Tuning a helical minibinder against a DNA-binding protein

The starting design is an 80-residue minibinder that rests its second and third helices against the target, a DNA-binding protein or possibly one domain of it. All the structures and binding effects described here are computed predictions, not measurements.

Target sequence: MLYLLDADTLITGDRRAYPLRRFPVFWEWLRHQGTLGNVKIPLEQFEEVTSGRGDIVDWLCTEECRAALILAEDLDPALVADTTLQGYGPLDENGVELVGRDPFLVAYGRVEPGERTVVSFEVSKPGKQGANRKVPDVCRDFGVPCCSLFDMIEALDFTTAWQQP

Starting design: MERDEERAATLLAMAAKFRRALKRADDSGDDGDFEEVTALFRELRRAFREFPHPGEYSKLRRQLFKFYLRRRMRQRERAA

Predicted complex (target, then binder):
């Protein structure tokens, strides 16, 4: 199973769940999961994180994190366009701005929907329409699994002792 | 350090070439021009993984996203 990280998973993960300065063992584990091929961030979401500032950006920009965590995959532009149009519907310019990079994340999940899970902190809101649709709801329409960071951590069995022989 | 400056200049030159190709494809509607855009973007994507430039990459992604969406919507309208 390949877990595909949304940008907010890293930002909120650092800000609220596992601050880098207090829980380095978690972030070392996450990088290790990247080297094993279990966890990746698509380049589009990587760019979203690194457009900001802070310890999480500095950490993610290291050679080690880039090599371990960036998804080394070319995405078919036709798949992204189809994902956008079928998942969100026709969008005006404001709608395109609002969805941002989310259609790319969903499209990466569509490449191998039985083998990939999108990781997001967004909460399902089935009543939302168009550009306001949430990642879990769009993923469901395409049969792409979606889970939280905490679901992923449980599935990959993180412990603070993970580095012990 | 000089290597980082050279890489940044290369990325900006690649971005300019990509923007010109994107405009040609959007104006012509030609499949060959579309294929050139996709090939150039693949090269840019690889280069940005090695040397992140978030502001420039964000601009390119937005332009590319809008281009894909316009092309797909036009294709659906013709098929209807």
């Amino acid at each position: 199973m390949l877990y595909l990280l949304d940008a907010d998973t890293l930002i909120t993960g650092d800000r609220r769940a596992y601050p880098l300065r207090r829980f380095p063992v978690f972030w070392e584990w996450l990088r290790h999961q990247g080297t094993l091929g279990n966890v990746k961030i698509p380049l589009e979401q990587f760019e979203e994180v690194t457009s900001g500032r802070g310890d999480i950006v500095d950490w993610l920009c290291t050679e080690e994190c880039r090599a371990a965590l960036i998804l080394a995959e070319d995405l078919d532009p036709a798949l992204v366009a189809d994902t956008t149009l079928q998942g969100y519907g026709p969008l005006d310019e404001n709608g395109v701005e609002l969805v941002g990079r989310d259609p790319f994340l969903v499209a990466y999940g569509r490449v191998e929907p039985g083998e990939r899970t999108v990781v997001s902190f967004e909460v399902s809101k089935p009543g939302k329409q168009g550009a306001n649709r949430k990642v879990p709801d769009v993923c469901r329409d395409f049969g792409v699994p979606c889970c939280s960071l905490f679901d992923m951590i449980e599935a990959l069995d993180f412990t603070t002792a993970w580095q012990q022989p | 350090m000089e290597r980082d400056e050279e890489r940044a200049a290369t990325l900006l030159a690649m971005a300019a070439k990509f923007r010109r190709a994107l405009k040609r494809a959007d104006d012509s509607g030609d499949d060959g021009d579309f294929e050139e855009v996709t090939a150039l973007f693949r090269e840019l994507r690889r280069a940005f993984r090695e040397f992140p430039h978030p502001g420039e990459y964000s601009k390119l992604r937005r332009q590319l996203f809008k281009f894909y969406l316009r092309r797909r919507m036009r294709q659906r309208e013709r098929a209807a």

Helix 2 of the binder gathers R42, R45 and R46 around D74, an acidic residue in a target loop. On helix 3, the binder's F65 lies against a mostly nonpolar patch formed by target T84, V96, V99, P103 and F104. Salt bridges flank it: binder R61 pairs with target E44, binder R62 and K66 with target E97, and binder R72 with target D82.

Each step makes one or more substitutions in the binder and is compared with the running best, initially the starting design. Contacts can vary between models even where a residue stays the same.

1. R72A trims a helix 3 arginine that lies against target A81 and pairs with target D82. The score is essentially unchanged, and the starting design stays. Alanine only grazes target L85, so the lost salt bridge seems to be worth little, as is common for ion pairs exposed to water.

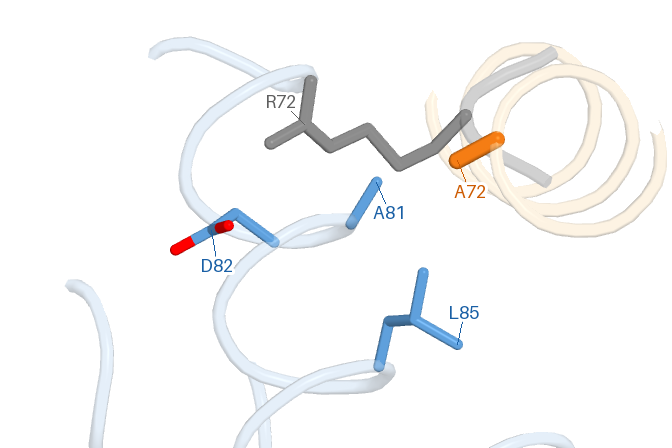
R72A, with the old side chain in gray, the new one in orange and target A81, D82 and L85 in blue. Dashes in these pictures mark polar contacts in a single prediction; some don't hold up in repeat predictions, and the text doesn't count them.

2. M73Q replaces the neighboring methionine, which rests on target L85. The result is expected to be a stronger binder and becomes the running best. Glutamine meets target P90 and hydrogen bonds to the backbone of target L91. Its amide may help by satisfying a polar group in the loop, something methionine does poorly.

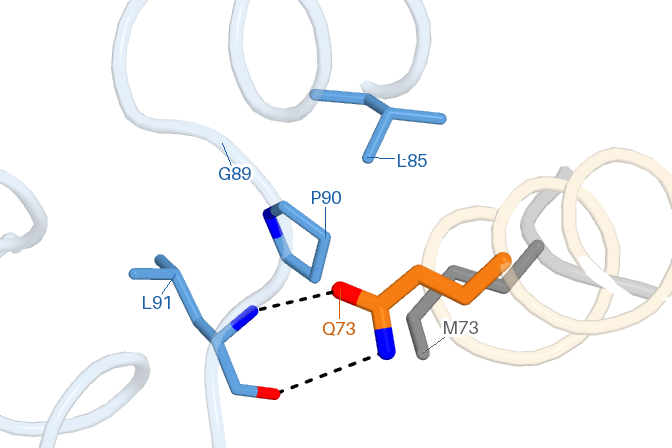
M73Q beside target L85, G89, P90 and L91.

3. P52Q/Y68P/R72Q changes a loop proline that brushes target R66 and two helix 3 residues, a tyrosine against target P77 and A78 and an arginine against target A81. By the score this variant is far inferior, and it is dropped. It cannot be placed reliably on the target, so there are no new contacts to read. Proline within a helix is the natural suspect, since it lacks a backbone hydrogen bond donor, but the three effects cannot be separated.

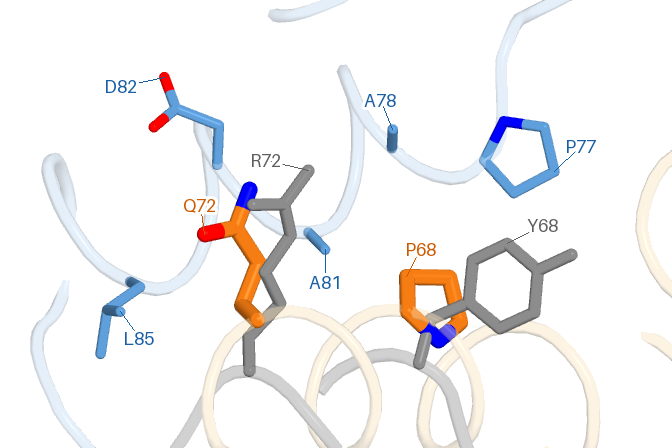
R72Q and Y68P with target P77, A78, A81, D82 and L85.

4. R76L puts leucine near the end of helix 3, where arginine leans on target L85. Predicted binding holds level, and arginine stays. Leucine touches the same residue, suggesting that arginine's carbon chain already supplies what this contact can use.

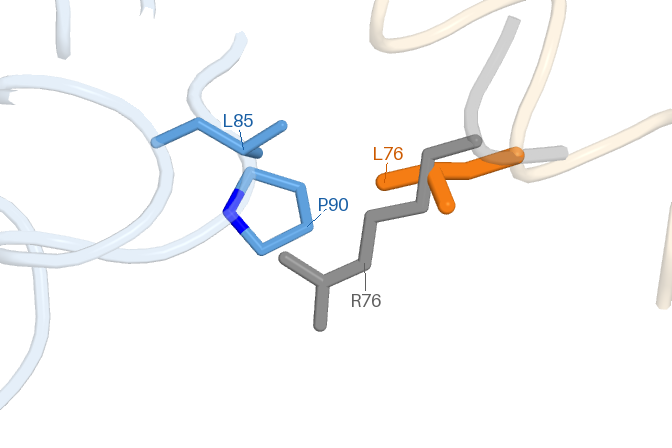
R76L near target L85 and P90.

5. L64K exchanges a helix 3 leucine in contact with target P77 for lysine. A much weaker binder is expected, and the substitution is discarded. No dependable bound arrangement emerges. A charge may be costly in this nonpolar setting, either at the interface or within the binder's own fold.

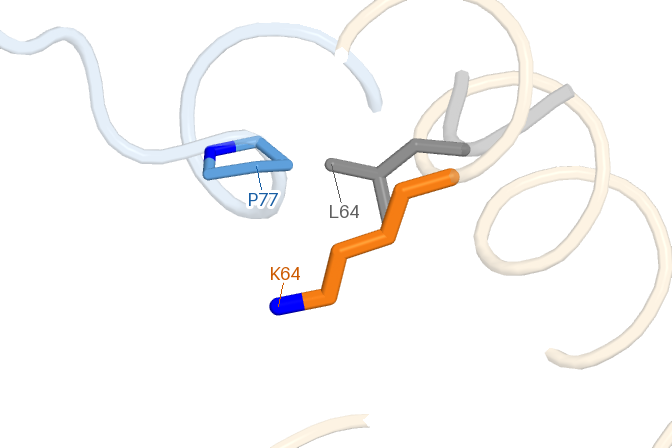
L64K next to target P77.

6. R62H alters a helix 3 arginine that, in the running best, sits close to the similarly charged target R101. The two designs score about equally, so nothing is carried forward. Histidine skims target G100, R101 and F104. Any relief from repulsion is apparently small or offset elsewhere.

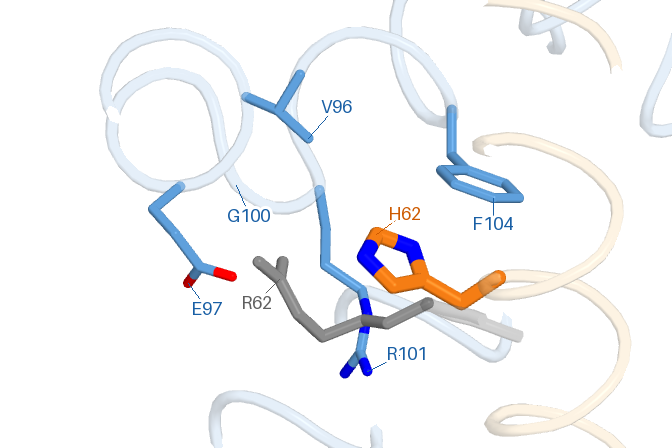
R62H among target V96, E97, G100, R101 and F104.

7. R45D reverses a charge on helix 2, where arginine forms salt bridges with target E44 and D74 and a hydrogen bond to the backbone of target E73. The variant is inferior by the score and is set aside. Aspartate now faces the negative charge of target D74. New packing appears elsewhere, including binder L69 against target A81, but it probably cannot repay the exchange of attraction for repulsion.

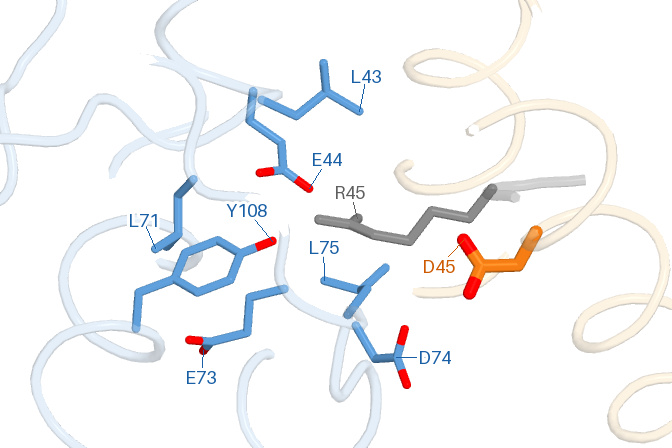
R45D with target L43, E44, E73, D74 and Y108.

8. K66N shortens a helix 3 lysine that lies along target V96 and pairs with target E97. This is expected to give a weaker binder, so lysine remains. Asparagine hardly reaches target V96 and makes no salt bridge. Lysine likely suits the site by offering both a nonpolar stem and a positive tip.

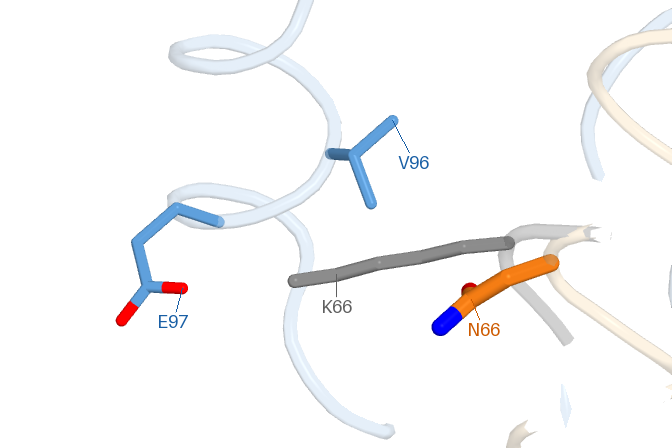
K66N beside target V96 and E97.

9. R61I replaces a helix 3 arginine that touches target L43, pairs with target E44 and sits near the positive target R101. The new design is superior by the score and takes over as the running best. Isoleucine has no consistent target contact in this model, but the binder shifts. Its T38 and F41 settle against target P77 and its R46 pairs with target D74, while its F65 loses target T84. The benefit may come from this reseating, from reduced repulsion, or from both.

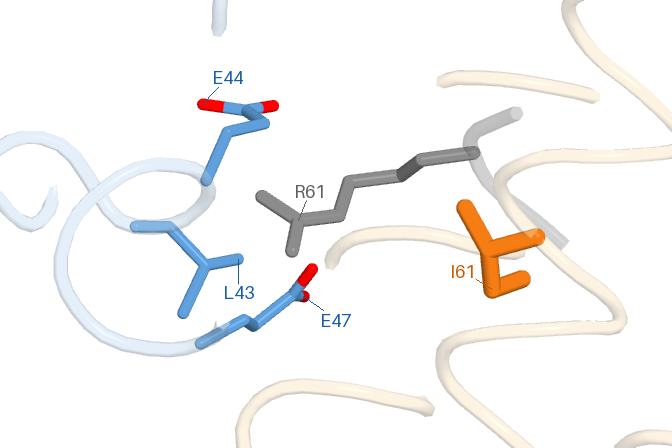
R61I with target L43, E44 and E47.

10. P54L/R62Y/F65Y changes a loop proline that grazes target E47 and T50, an arginine that pairs with target E97 beside target R101, and a phenylalanine resting on target V80 and F104. Together they are expected to make a weaker binder, and the set is not kept. The binder shifts, with its L54 making no lasting contact and its Y62 against target G100 and R101. Binder Y65 keeps the phenylalanine's partners and adds target A81 and T84, hydrogen bonding to the latter. Meanwhile binder T38 and F48 lose their packing, which may explain the decline, though no single substitution can be blamed.

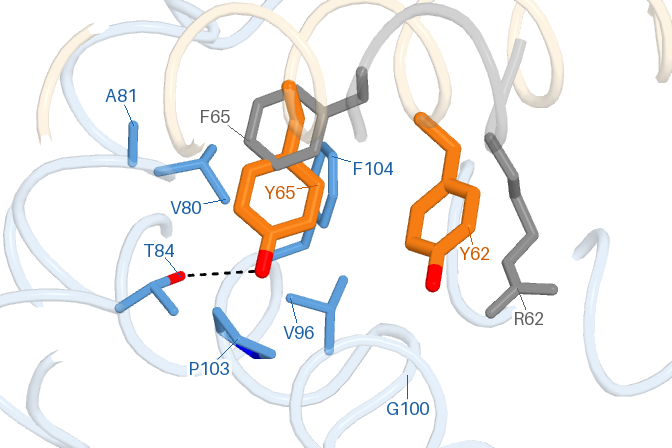
F65Y and R62Y with target V80, A81, T84, G100 and F104.

11. R42E places an acid on helix 2, where arginine currently forms a salt bridge with target D76. The score rates it far inferior, and the running best stands. Glutamate ends up near target D74, and distant contacts also go, including the pairing of binder R76 with target D82. As in step 7, the acidic loop appears to repel a negative side chain.

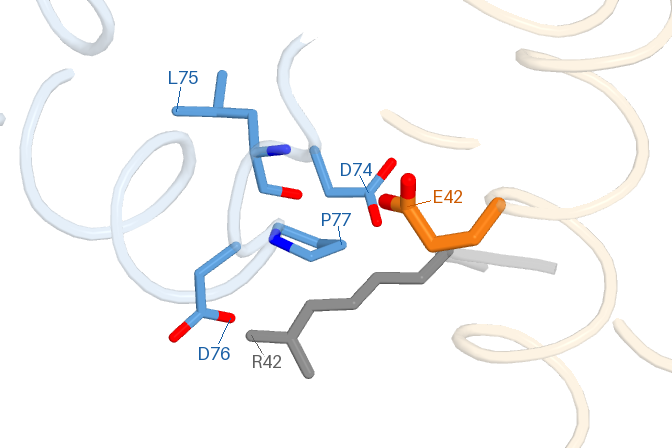
R42E near target D74, L75, D76 and P77.

12. F65Y, now alone, adds a hydroxyl to the helix 3 ring that sits on target V80 and F104. The prediction is a weaker binder, so phenylalanine is retained. Tyrosine touches the same residues, but its hydroxyl finds no hydrogen bond on the target. Binder S58 gains a hydrogen bond to target R101, while binder Y68 loses one to target A78 and binder Q73 leaves target P90. An unpaired polar group in a nonpolar patch is one plausible cost.

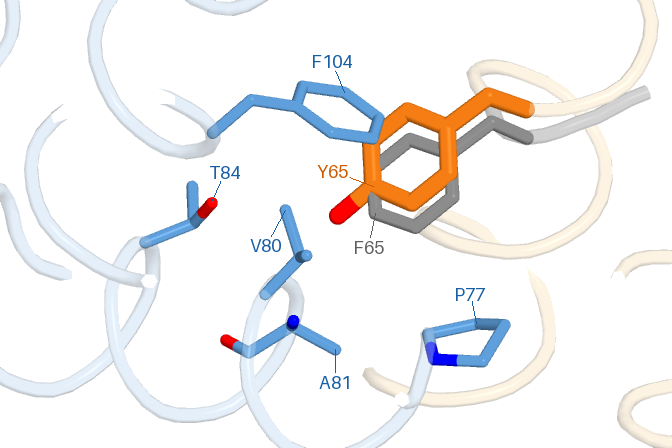
F65Y with target P77, V80, A81, T84 and F104.

13. E2T/R20A/Y68V alters two residues with no regular target contact, near the N terminus and in helix 1, plus the helix 3 tyrosine that touches target P77 and hydrogen bonds to the backbone of target A78. This combination is expected to be a stronger binder, and all three substitutions are carried forward. Valine sits against target A81. Binder R45 gains contacts with target E73 and L75, and binder Y57 with target L43, while binder F41 and F48 lose packing. A smaller side chain at position 68 may let the helices settle differently, but the other two substitutions could also contribute.

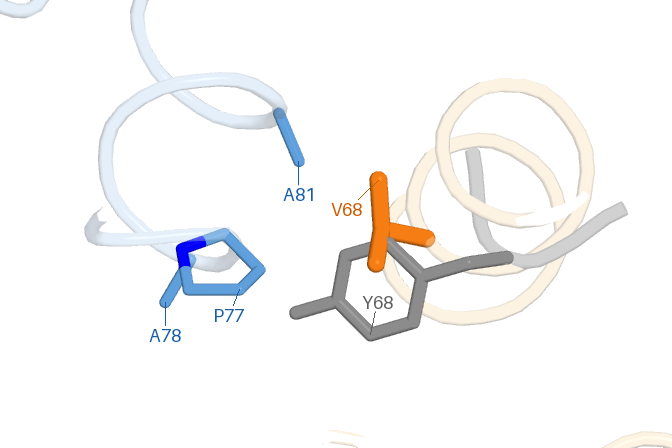
Y68V beside target P77, A78 and A81.

14. F65Y returns on this new background, where phenylalanine contacts target V80, T84, V96, V99, P103 and F104. It roughly ties with the running best and is not adopted. Tyrosine keeps most of that packing and hydrogen bonds to target T84, while binder K66 and L69 lose some contact. The bond may offset the cost of burying a hydroxyl, although it also appears in the inferior design of step 10. The same substitution can fare differently as its surroundings change.

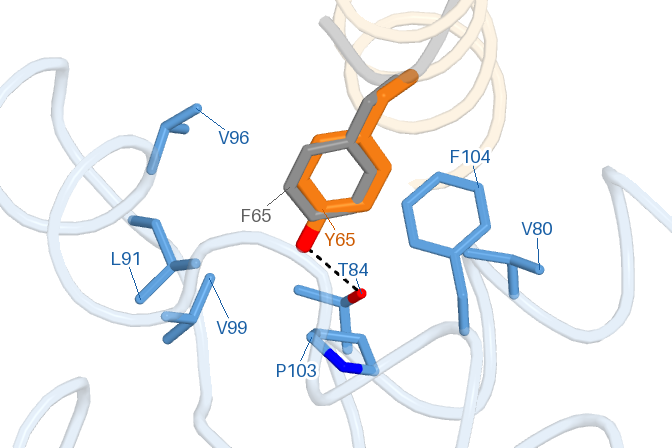
F65Y among target V80, T84, V96, V99, P103 and F104.

15. V68I adds one carbon to the helix 3 valine resting on target A81. Binding is expected to be neither stronger nor weaker, and valine stays. Isoleucine reaches target P77 and V80 as well, so touching more residues does not by itself improve a design.

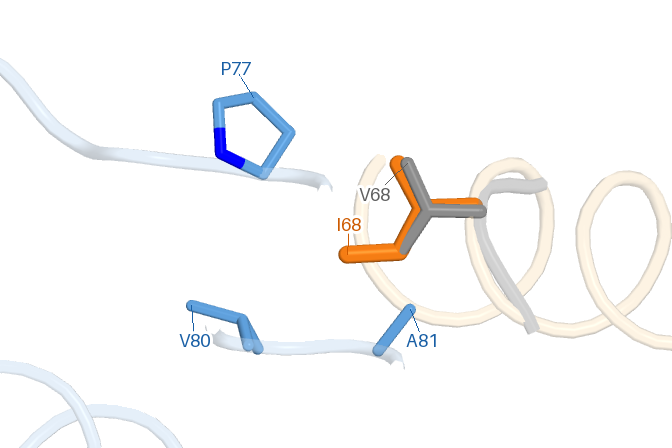
V68I with target P77, V80 and A81.

16. R62S swaps the helix 3 arginine paired with target E97 for a small polar residue. The score barely moves, leaving the running best in place. Serine makes only glancing contact with target R101, which also gains a hydrogen bond involving binder S58, and binder R45 loses its packing against target L75. Taken with step 6, this suggests that arginine is dispensable at position 62.

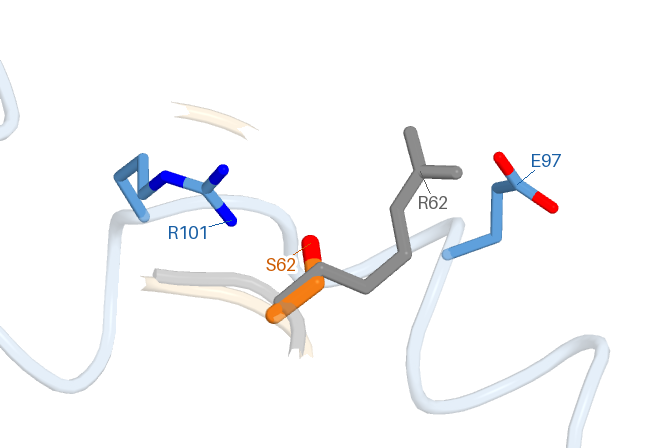
R62S near target E97 and R101.

17. P54L, by itself this time, replaces the proline between helices 2 and 3 that lightly touches target E47, T50 and S51. Superior by the score, it becomes the running best. Leucine makes no stable target contact, but binder F48 now lies against target L43, F46 and E47, while binder R46, R49 and Y57 each give up an interaction. The effect looks indirect, perhaps because a loop freed from proline lets helix 2 seat differently. Step 10 included this substitution too, a reminder that a rejected group can contain a change worth testing alone.

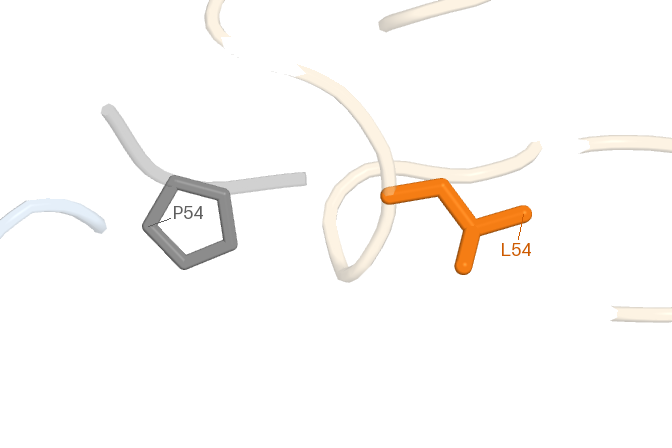
P54L, with the old binder laid onto the new pose and no target residue close enough to be drawn.

The best design overall carries E2T/R20A/P54L/R61I/Y68V/M73Q. It is expected to be a much stronger binder than the starting design, and its interface is predicted with confidence.

Final design: MTRDEERAATLLAMAAKFRAALKRADDSGDDGDFEEVTALFRELRRAFREFPHLGEYSKLIRQLFKFVLRRRQRQRERAA

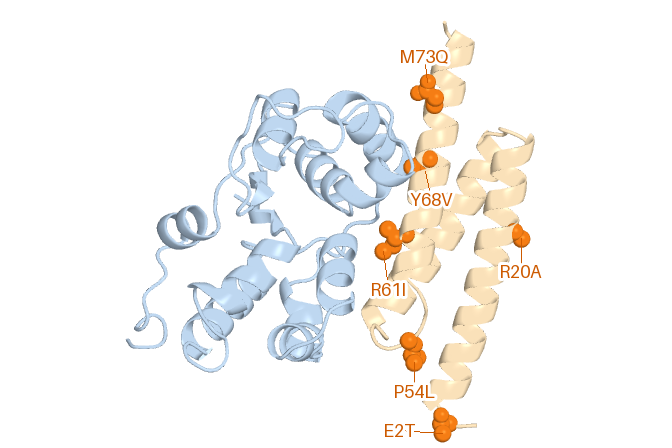
The whole final complex, with the target in pale blue, the binder in pale orange and the side chains that differ from the start as orange spheres.

What does this target want from a binder? Along helix 2, the predictions favor positive charge facing the acidic region around target D74. Binder R42 and R45 both pair with that residue in the final model, and an acid at either position is unfavorable, especially at 42. Nearby, binder F41 packs against target L75, and binder F48 against target L43, F46 and E47, though neither position was varied.

Along helix 3, they favor a nonpolar center. Binder F65 covers the patch around target V80 and F104, where tyrosine at best ties. Leucine is strongly preferred to lysine at binder position 64, while valine and isoleucine serve about equally at 68. Isoleucine is preferred to arginine at 61, and in the final model it fits among target E44, E47, R101 and F104. Binder position 66 does better with a long, positive lysine than with asparagine, finally lying along target V96 and pairing with target E93.

Toward the binder's edges, the predictions favor leucine over proline at 54 and glutamine over methionine at 73, although neither holds a steady contact in the final interface. Positions 62, 72 and 76 tolerate the single substitutions tried. The changes to avoid are acids facing the target's acidic loop, lysine at 64, a short neutral residue at 66 and, probably, proline within helix 3.